# Designing a nanobody against a bacterial DUF985 domain-containing protein

Target, a DUF985 domain-containing protein: MDFKTPSIKELFASLDLEPHVEGGYYRRTYQSDNMVTTTGGQRYRMTSIYYLWTKDSPIGHFHLNHSDIVHYYHLGDAIAYSLIFPDGTLETIMMGSDVVAGECLQLHVPGGVWKASRLMVGSTGFGLISEAVSPGFDYADMQLGDRQKLSARFPEHSVLVEKLTRG

Starting nanobody: QVQLVESGGGLVQAGGSLRLSCAASGYTSSISEVGWFRQAPGKEREGVAAMMVLSGSTLYADSVKGRFTISRDKGKNTVYLQMDSLKPEDTATYYCAALVFLKGQQGRRHWGQGTQVTVSS

Co-folded model of the target and the binder:
């Protein structure tokens, strides 16, 4: 029996995904029982999510989180990440299953880094990962990128910023 | 199990206000996030407002920022949505939702049955 790649509809039903403000779809899967104190108040020690890109929503738009995030690739097509560090350095990373070709299965993004992502064209039309966030995710720790402000701050990346922001 | 019951919907003229209420019962200590969603006929359900229970931090859809306010009564397990400056495009069924983590389970969003809001021009 051949293992068939699930459809996007099957993924939504099985994983209970919902739209994410930065783009794509997600579900919070884990939340620690223990808490830590941050300068912004109490947070769960760790939270995690599923995150899905689709052809209809292929961009995770630029955003910043104060927490550290580890991304874990699961299945689908490859995902291109763009990271802009506080000093303006840009790094690009490909996540995917083709480890021999240099695609990574894990990606670590420290707090304070601007991150965007894009689904690459491939055979499935989706990409699925998990993210672990520590300290745990809170709305107050996340900042969605504004195109004009980000372009002004990182003018050397204005073309990329234009493509990977909503406005 | 968590149960959510919405109330406060109705018919209102454009520019008017409504306050929706959501009473939560059952395993309410397991609720980590509360929020309001809406769905107009023929459209996908969309998020309107959300609040993290632990921190009280909030998130609003761009279409309602400055007009809608989510709040919580700590003593009554009740979440409110104050809707001001209502527009005909706010017409929808409004659903209360809670993100629940039961021991040994992944997070699951629980939904109320919905309350109709109709904004006439």
């Amino acid at each position: 029996m051949d293992f068939k790649t699930p459809s996007i509809k099957e993924l939504f039903a099985s994983l209970d995904l919902e739209p994410h403000v930065e783009g794509g779809y997600y579900r919070r899967t884990y939340q620690s029982d223990n808490m830590v104190t941050t300068t912004g108040g109490q947070r769960y020690r760790m939270t995690s999510i599923y995150y899905l890109w689709t052809k209809d929503s292929p961009i995770g738009h630029f955003h910043l989180n104060h927490s550290d995030i580890v991304h874990y690739y699961h299945l689908g097509d490859a995902i291109a990440y763009s990271l802009i560090f506080p000093d303006g350095t840009l790094e690009t990373i490909m996540m995917g299953s083709d480890v021999v070709a240099g695609e990574c299965l894990q990606l670590h993004v420290p707090g304070g880094v601007w991150k965007a992502s894009r689904l690459m064209v491939g055979s499935t039309g989706f990409g699925l990962i998990s993210e672990a966030v520590s300290p745990g995710f809170d709305y107050a720790d996340m900042q969605l990128g504004d195109r004009q402000k980000l372009s002004a701050r990182f003018p050397e990346h204005s073309v990329l910023v234009e493509k990977l922001t909503r406005g | 199990q968590v149960q959510l019951v919405e109330s406060g919907g109705g018919l209102v003229q454009a520019g008017g206000s409504l306050r929706l209420s959501c009473a939560a019962s059952g395993y309410t200590s397991s609720i980590s996030e509360v929020g309001w969603f809406r769905q107009a006929p023929g459209k996908e359900r969309e998020g309107v407002a959300a609040m993290m229970v632990l921190s009280g931090s909030t998130l609003y859809a761009d279409s309602v920022k400055g007009r809608f306010t989510i709040s919580r009564d700590k003593g009554k397990n009740t979440v409110y949505l104050q809707m001001d400056s209502l527009k005909p495009e706010d017409t929808a069924t409004y659903y209360c939702a809670a993100l629940v983590f039961l021991k040994g389970q992944q997070g699951r969003r629980h939904w109320g049955q919905g309350t109709q809001v109709t904004v006439s021009s």

All structures and binding outcomes here are computed predictions, and none has been measured experimentally.

## CDR2 and CDR3

The first mutant puts glutamate in place of the binder's Met52, aspartate in place of Leu54 and alanine in place of Thr58, all in CDR2. In the parent, Met52 rests on target Phe137, Asp138 and Tyr139, Leu54 lies against target Met35, Gln42, Arg43 and Tyr44, and Thr58 grazes target Tyr139. The combination is predicted to be severely damaging. No reliable complex emerges, perhaps because charged groups substitute poorly for hydrophobic packing.

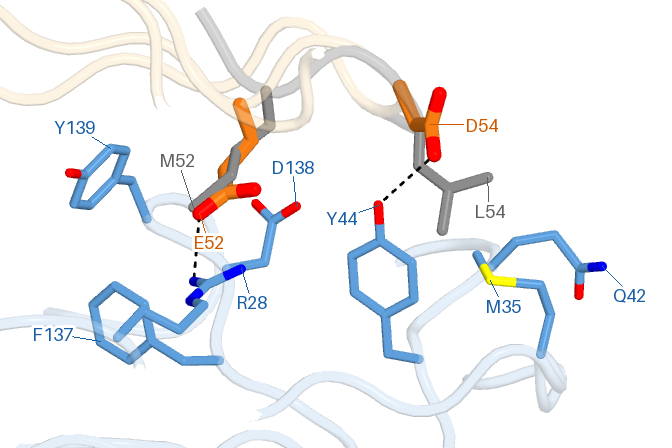
Glutamate in place of Met52 and aspartate in place of Leu54, with old side chains gray, new ones orange, and target residues including Tyr44 and Asp138 blue. These views use one predicted model apiece and draw its polar contacts as dashes; the description keeps to bonds found in a majority of the models.

In CDR3, tyrosine goes in place of Gly107, whose backbone hydrogen-bonds to target Arg27 and Thr29. This is expected to reduce affinity sharply. The tyrosine contacts target Arg28 and Gln31, but both backbone bonds disappear. Glycine probably permits a close approach that a bulky ring prevents.

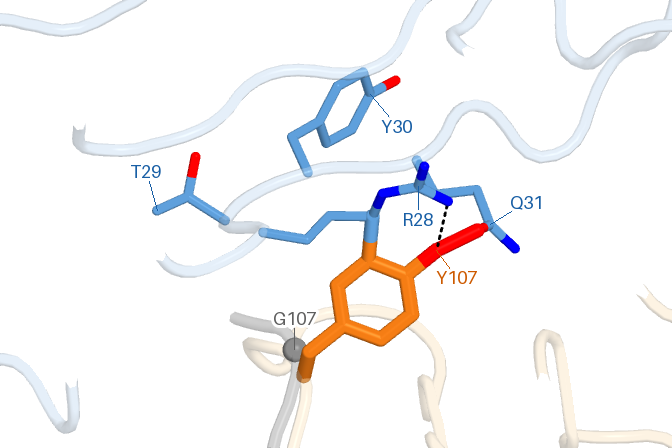
Tyrosine in place of Gly107, beside target Arg28, Thr29 and Gln31.

Next come glycine in place of Glu33, glycine in place of Ser55 and leucine in place of Gln106. The old residues all form hydrogen bonds: Glu33 in CDR1 to target Tyr139, Ser55 to target Asp138, and Gln106 to target Arg27 and Tyr50. Heavy damage is predicted. The binder cannot be placed with confidence, plausibly because every loop loses polar contacts at once.

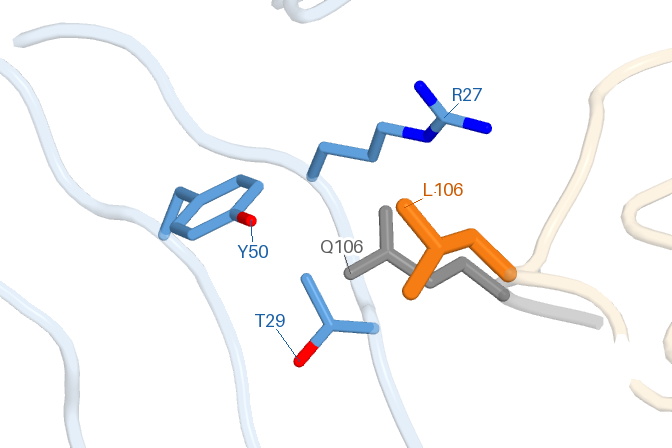
Leucine in place of Gln106, with target Arg27, Thr29 and Tyr50.

Another mutant has tyrosine in place of Ser55 and histidine in place of both Arg108 and Arg109. Ser55 bonds to target Asp138, Arg108 has no stable partner, and Arg109 forms a salt bridge with target Glu18. These changes are expected to reduce affinity greatly. Tyr55 turns to target Gly41 and Gln42, His108 hardly engages, and His109 merely lies against target Glu18. Losing the bonds to both acidic residues may be the cost.

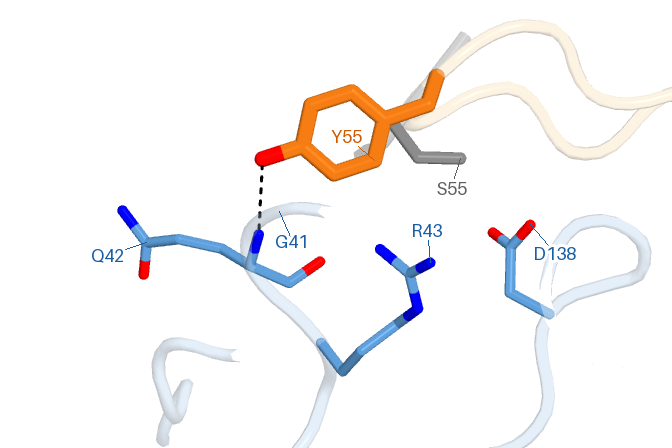
Tyrosine in place of Ser55, with target Gly41, Gln42 and Asp138.

Phenylalanine in place of Leu54 alters the side chain facing target Met35, Gln42, Arg43 and Tyr44. The change is predicted to be damaging. The ring reaches only Met35 and Gln42, suggesting that shape matters on this patch as well as hydrophobicity.

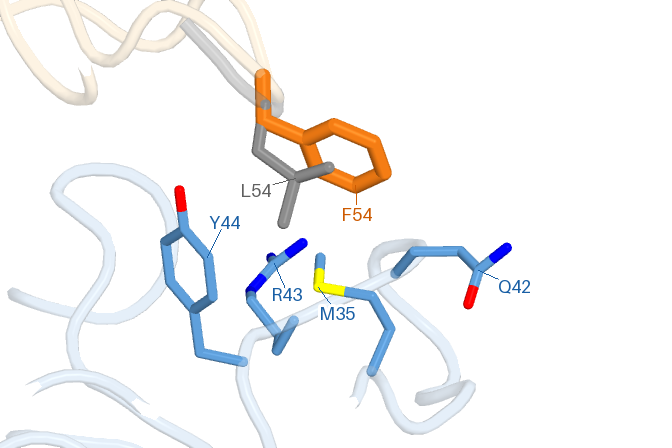
Phenylalanine in place of Leu54, with target Met35, Gln42, Arg43 and Tyr44.

Now take glutamine in place of Met52, arginine in place of Leu54 and arginine in place of Phe101. Met52 and Leu54 cover the patches around target Phe137 and Met35, while Phe101 meets target Arg28, Tyr30 and Gln31. A large reduction in affinity is expected. There is no trustworthy pose to inspect, but lost hydrophobic packing and repulsion from the target's arginines are plausible causes.

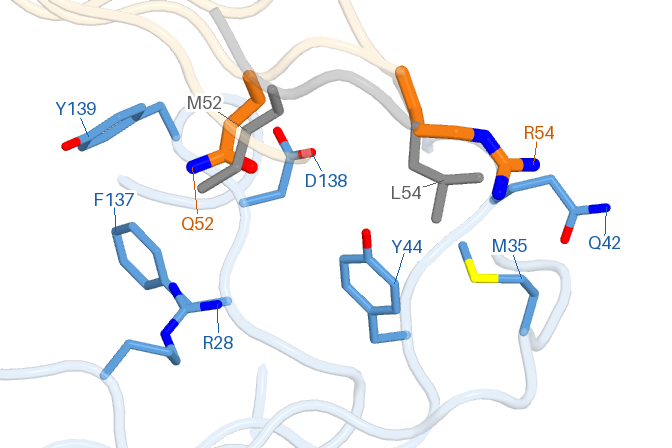
Arginine in place of Leu54 and glutamine in place of Met52, with target Met35, Tyr44 and Phe137.

## CDR1 and the neighbouring loops

The next changes are proline in place of Ser32, valine in place of Ala50 and leucine in place of Gln105. Ser32 hydrogen-bonds to target Gln31, Ala50 touches target Tyr139, and Gln105 skims target Thr29. The mutant is predicted to be strongly damaging. Pro32 meets target Gln31 and Tyr44, Val50 adds target Val21, and Leu105 stays peripheral. The added packing may not repay the hydrogen bonds lost at binder positions 32 and 106.

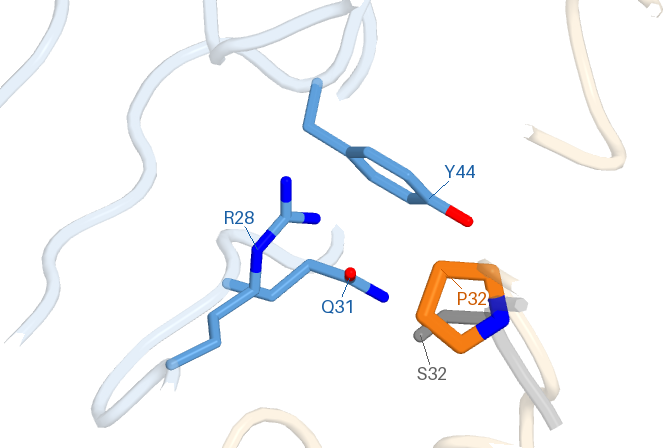
Proline in place of Ser32, with target Arg28, Gln31 and Tyr44.

Consider tyrosine in place of Ser32, serine in place of Leu99 and lysine in place of Arg108. Ser32 bonds to target Gln31, Leu99 in CDR3 leans on target Arg28, and Arg108 lacks a lasting contact. Together the changes are expected to enhance affinity, and this mutant becomes the parent. Tyr32 takes over the packing on target Arg28, Ser99 brushes target Tyr26, and Lys108 remains unengaged. Binder Glu33 gains a bond to target Tyr26, and framework Phe37 reaches target Pro19 and His20, although Gln106 leaves target Tyr50. Moving bulk from position 99 to 32 may seat the binder better, but no single change can be credited.

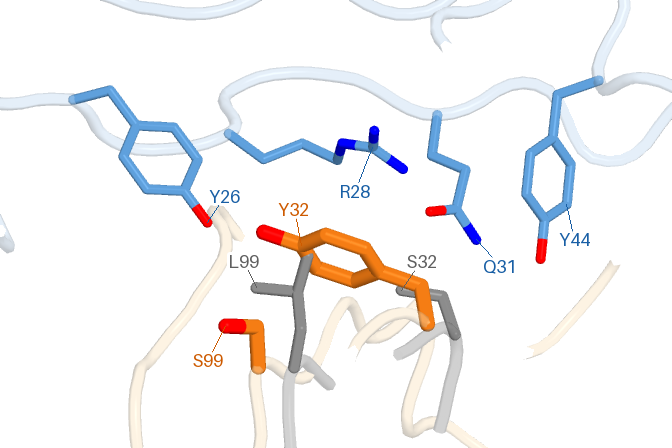
Tyrosine in place of Ser32 and serine in place of Leu99, with target Tyr26, Arg28 and Gln31.

Isoleucine goes in place of Leu54, which now touches target Met35, Arg43 and Tyr44. The change is predicted to be tolerated without benefit, so leucine stays. Isoleucine trades Arg43 for Gln42 on the target but, unlike phenylalanine, keeps Tyr44, which may explain their different outcomes.

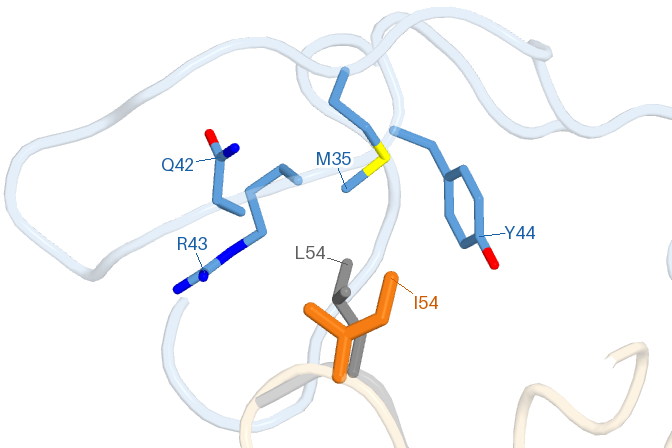
Isoleucine in place of Leu54, with target Met35, Gln42 and Tyr44.

Lysine in place of Gln106 replaces a residue that bonds to target Arg27 and rests against target Thr29. Predicted affinity is essentially unchanged, and the parent is kept. Lysine loses the hydrogen bond but forms a salt bridge with target Asp16, apparently an even exchange.

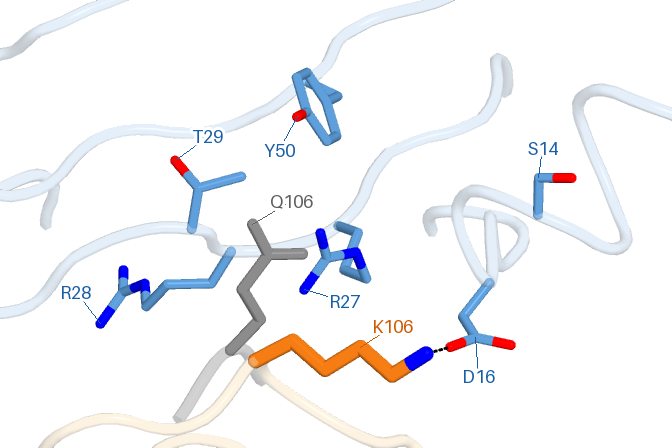
Lysine in place of Gln106, with target Asp16, Arg27 and Thr29.

The following mutant has serine in place of both Tyr32 and Met52, and leucine in place of Ser99. Tyr32 lies on target Arg28, Met52 spans target Phe137 to Tyr139, and Ser99 grazes target Tyr26. Affinity is expected to fall steeply. Positions 32 and 99 resume their starting contacts, and binder Phe37 loses target Pro19 and His20. Ser52 bonds to target Asp138 but reaches neither flanking ring. Both the reversions and the lost methionine packing may contribute.

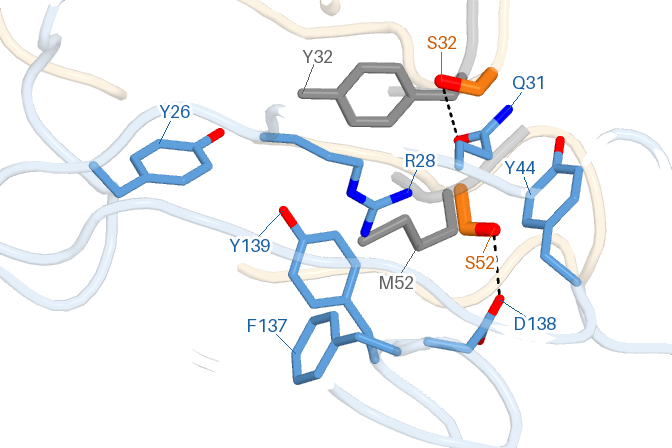
Serine in place of both Met52 and Tyr32, with target Arg28, Gln31, Asp138 and Tyr139.

Arginine in place of Glu33 reverses the charge of a residue that hydrogen-bonds to target Tyr26 and Tyr139. This is predicted to be damaging. Arginine still bonds to both tyrosines and also lies against them, so these contacts do not explain the result.

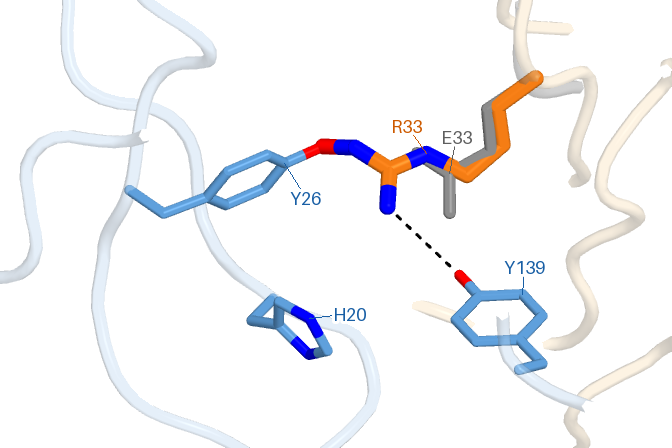
Arginine in place of Glu33, with target His20, Tyr26 and Tyr139.

Serine in place of Tyr32 is next paired with alanine in place of Ser57 and glutamate in place of Gln106. Tyr32 covers target Arg28, Ser57 bonds to target Asp138 and the Ala140 backbone, and Gln106 bonds to target Arg27. The set is expected to reduce affinity substantially. Glu106 forms a salt bridge with target Arg27, but Ser32 makes only glancing contact and Ala57 loses both bonds. Those losses, with less packing by binder Phe37, probably outweigh the bridge.

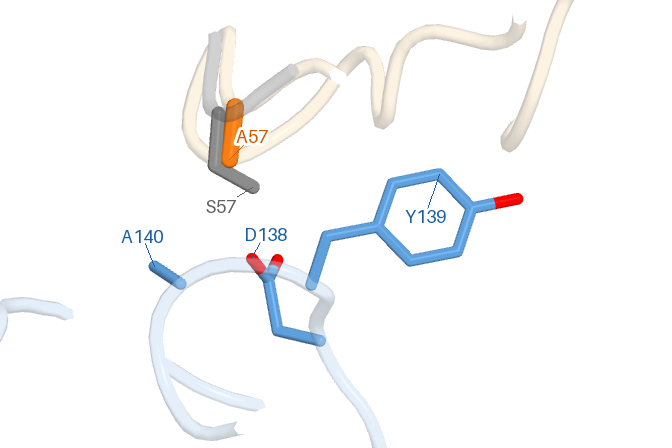
Alanine in place of Ser57, with target Asp138, Tyr139 and Ala140.

## CDR2 around target Tyr139

Isoleucine in place of Leu59 reshapes a side chain touching target Glu22, Tyr139 and Met142. The change is predicted to be neutral and is not carried forward. On the target, it exchanges Met142 for Val21, seemingly one hydrophobic contact for an equivalent one.

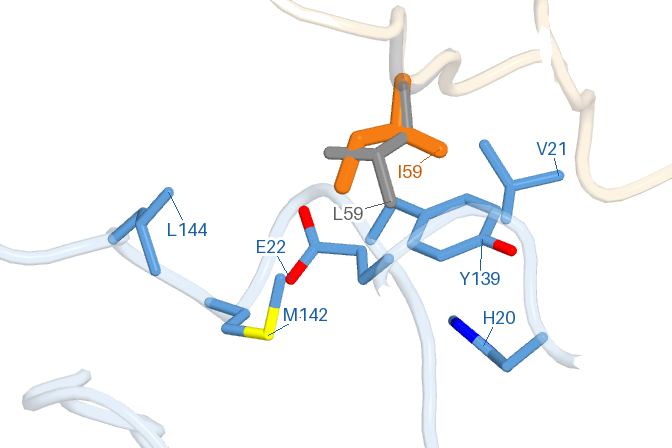
Isoleucine in place of Leu59, with target Val21, Glu22, Tyr139 and Met142.

Phenylalanine in place of Leu59 presents a ring to the same target residues, Glu22, Tyr139 and Met142. This is predicted to be advantageous, and the mutant becomes the parent. Phe59 touches target Val21, Glu22 and Tyr139, just as isoleucine does, so its partners alone do not explain the gain. A broad, flat ring may fit them more closely. Nearby, binder Glu33 and Ser57 each add a contact with target Tyr139 while giving up a hydrogen bond elsewhere.

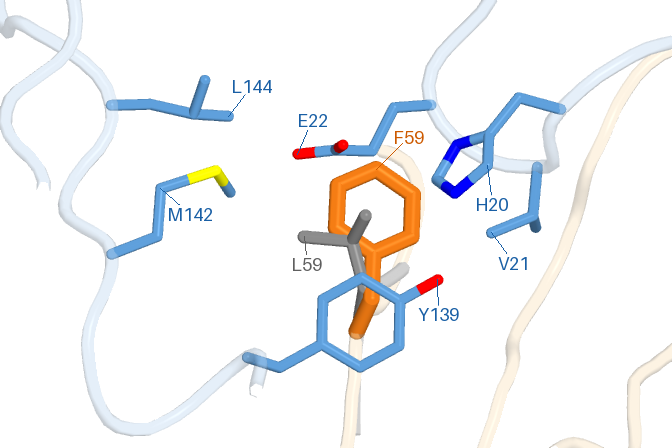
Phenylalanine in place of Leu59, with target Val21, Glu22, Tyr139 and Met142.

Now come asparagine in place of both Met52 and Ser55, and lysine in place of Arg109. Met52 covers target Phe137 to Tyr139, Ser55 bonds to target Asp138, and Arg109 contacts target Glu18 and the Pro19 backbone. Reduced affinity is expected. Both asparagines form hydrogen bonds, but Asn52 misses target Phe137, Lys109 loses the backbone bond, and binder Ser57 leaves target Tyr139. The new polar contacts seem insufficient compensation.

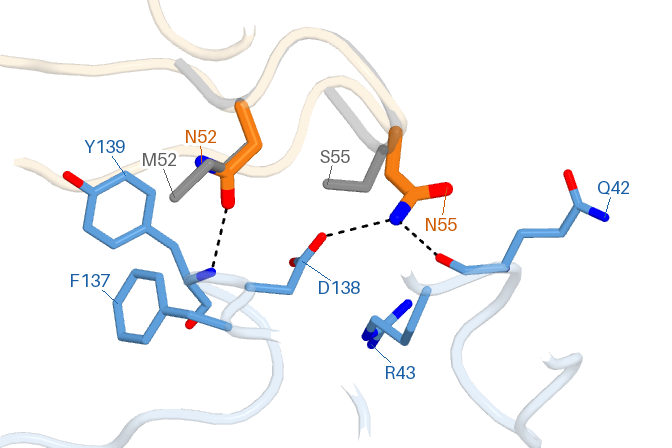
Asparagine in place of both Met52 and Ser55, with target Gln42, Phe137, Asp138 and Tyr139.

Tyrosine goes in place of Thr58, which only skims target Tyr139. No appreciable effect on affinity is predicted, and threonine stays. The tyrosine is equally peripheral, suggesting that this side chain points away from the interface.

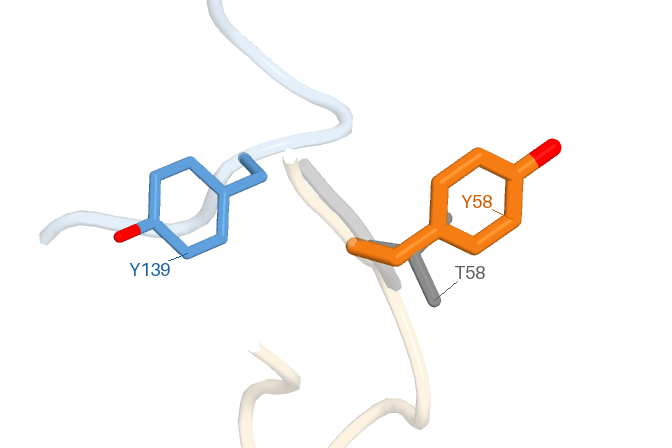
Tyrosine in place of Thr58, with target Tyr139.

## CDR3 along target Tyr26 to Gln31

Here the changes are arginine in place of Ser99, asparagine in place of Phe101 and histidine in place of Gln106. Ser99 now bonds to target Tyr26, Phe101 spans target Arg28 to Gln31, and Gln106 rests on target Arg27 and Thr29. The combination is predicted to be highly damaging. Arg99 gains a salt bridge to target Glu18 and His106 hydrogen-bonds to the target strand, but Asn101 retains only target Gln31. Lost aromatic packing is a likely cause, although crowding by Arg99 could contribute.

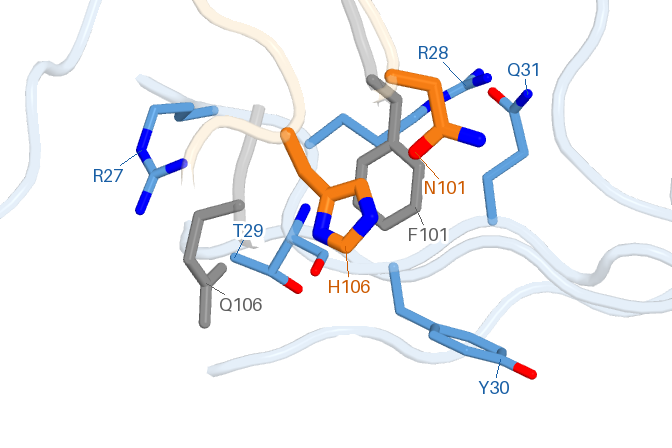
Histidine in place of Gln106 and asparagine in place of Phe101, with target Arg27 through Gln31.

## The whole interface

The design with the best predicted binding carries tyrosine in place of Ser32, phenylalanine in place of Leu59, serine in place of Leu99 and lysine in place of Arg108. Its complex is modelled with confidence, and it is expected to bind better than the starting nanobody.

Its sequence: QVQLVESGGGLVQAGGSLRLSCAASGYTSSIYEVGWFRQAPGKEREGVAAMMVLSGSTFYADSVKGRFTISRDKGKNTVYLQMDSLKPEDTATYYCAASVFLKGQQGKRHWGQGTQVTVSS

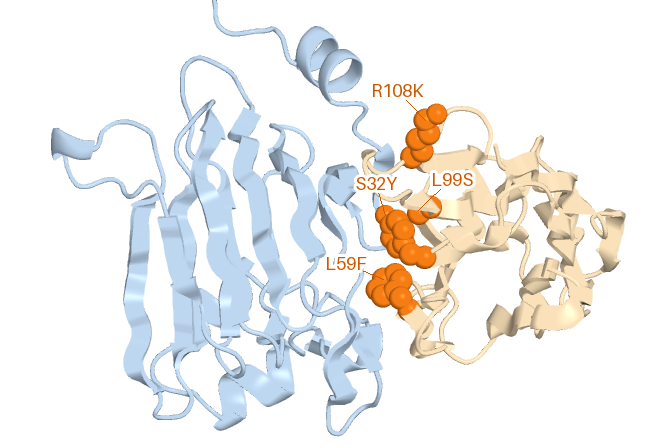
The final complex, with the target pale blue, the binder pale orange and side chains that differ from the start as orange spheres.

Around target Phe137 to Tyr139, the predictions favor hydrophobic packing supported by hydrogen bonds. The binder supplies this through Met52, an aromatic ring at 59, Glu33, and serines at 55 and 57 directed at target Asp138. The patch at target Met35 and Tyr44 suits leucine or isoleucine at binder position 54.

Along target Tyr26 to Gln31, they favor aromatic rings at binder positions 32 and 101, a small polar residue at 99, and glycine at 107 for backbone hydrogen bonding. Binder Phe37, Arg109 and Trp111 cover the adjoining stretch from target Glu18 to Val21. The preferences at 32, 52, 55, 57, 99 and 101 rest on combined changes and are less certain. There is some freedom at 58, which accepts tyrosine, and at 106, which accepts lysine.

The predictions argue against a bulky ring at binder position 54 or 107, arginine at 33, and combinations that put polar or charged side chains at 52, 54 or 101, even when these form new hydrogen bonds.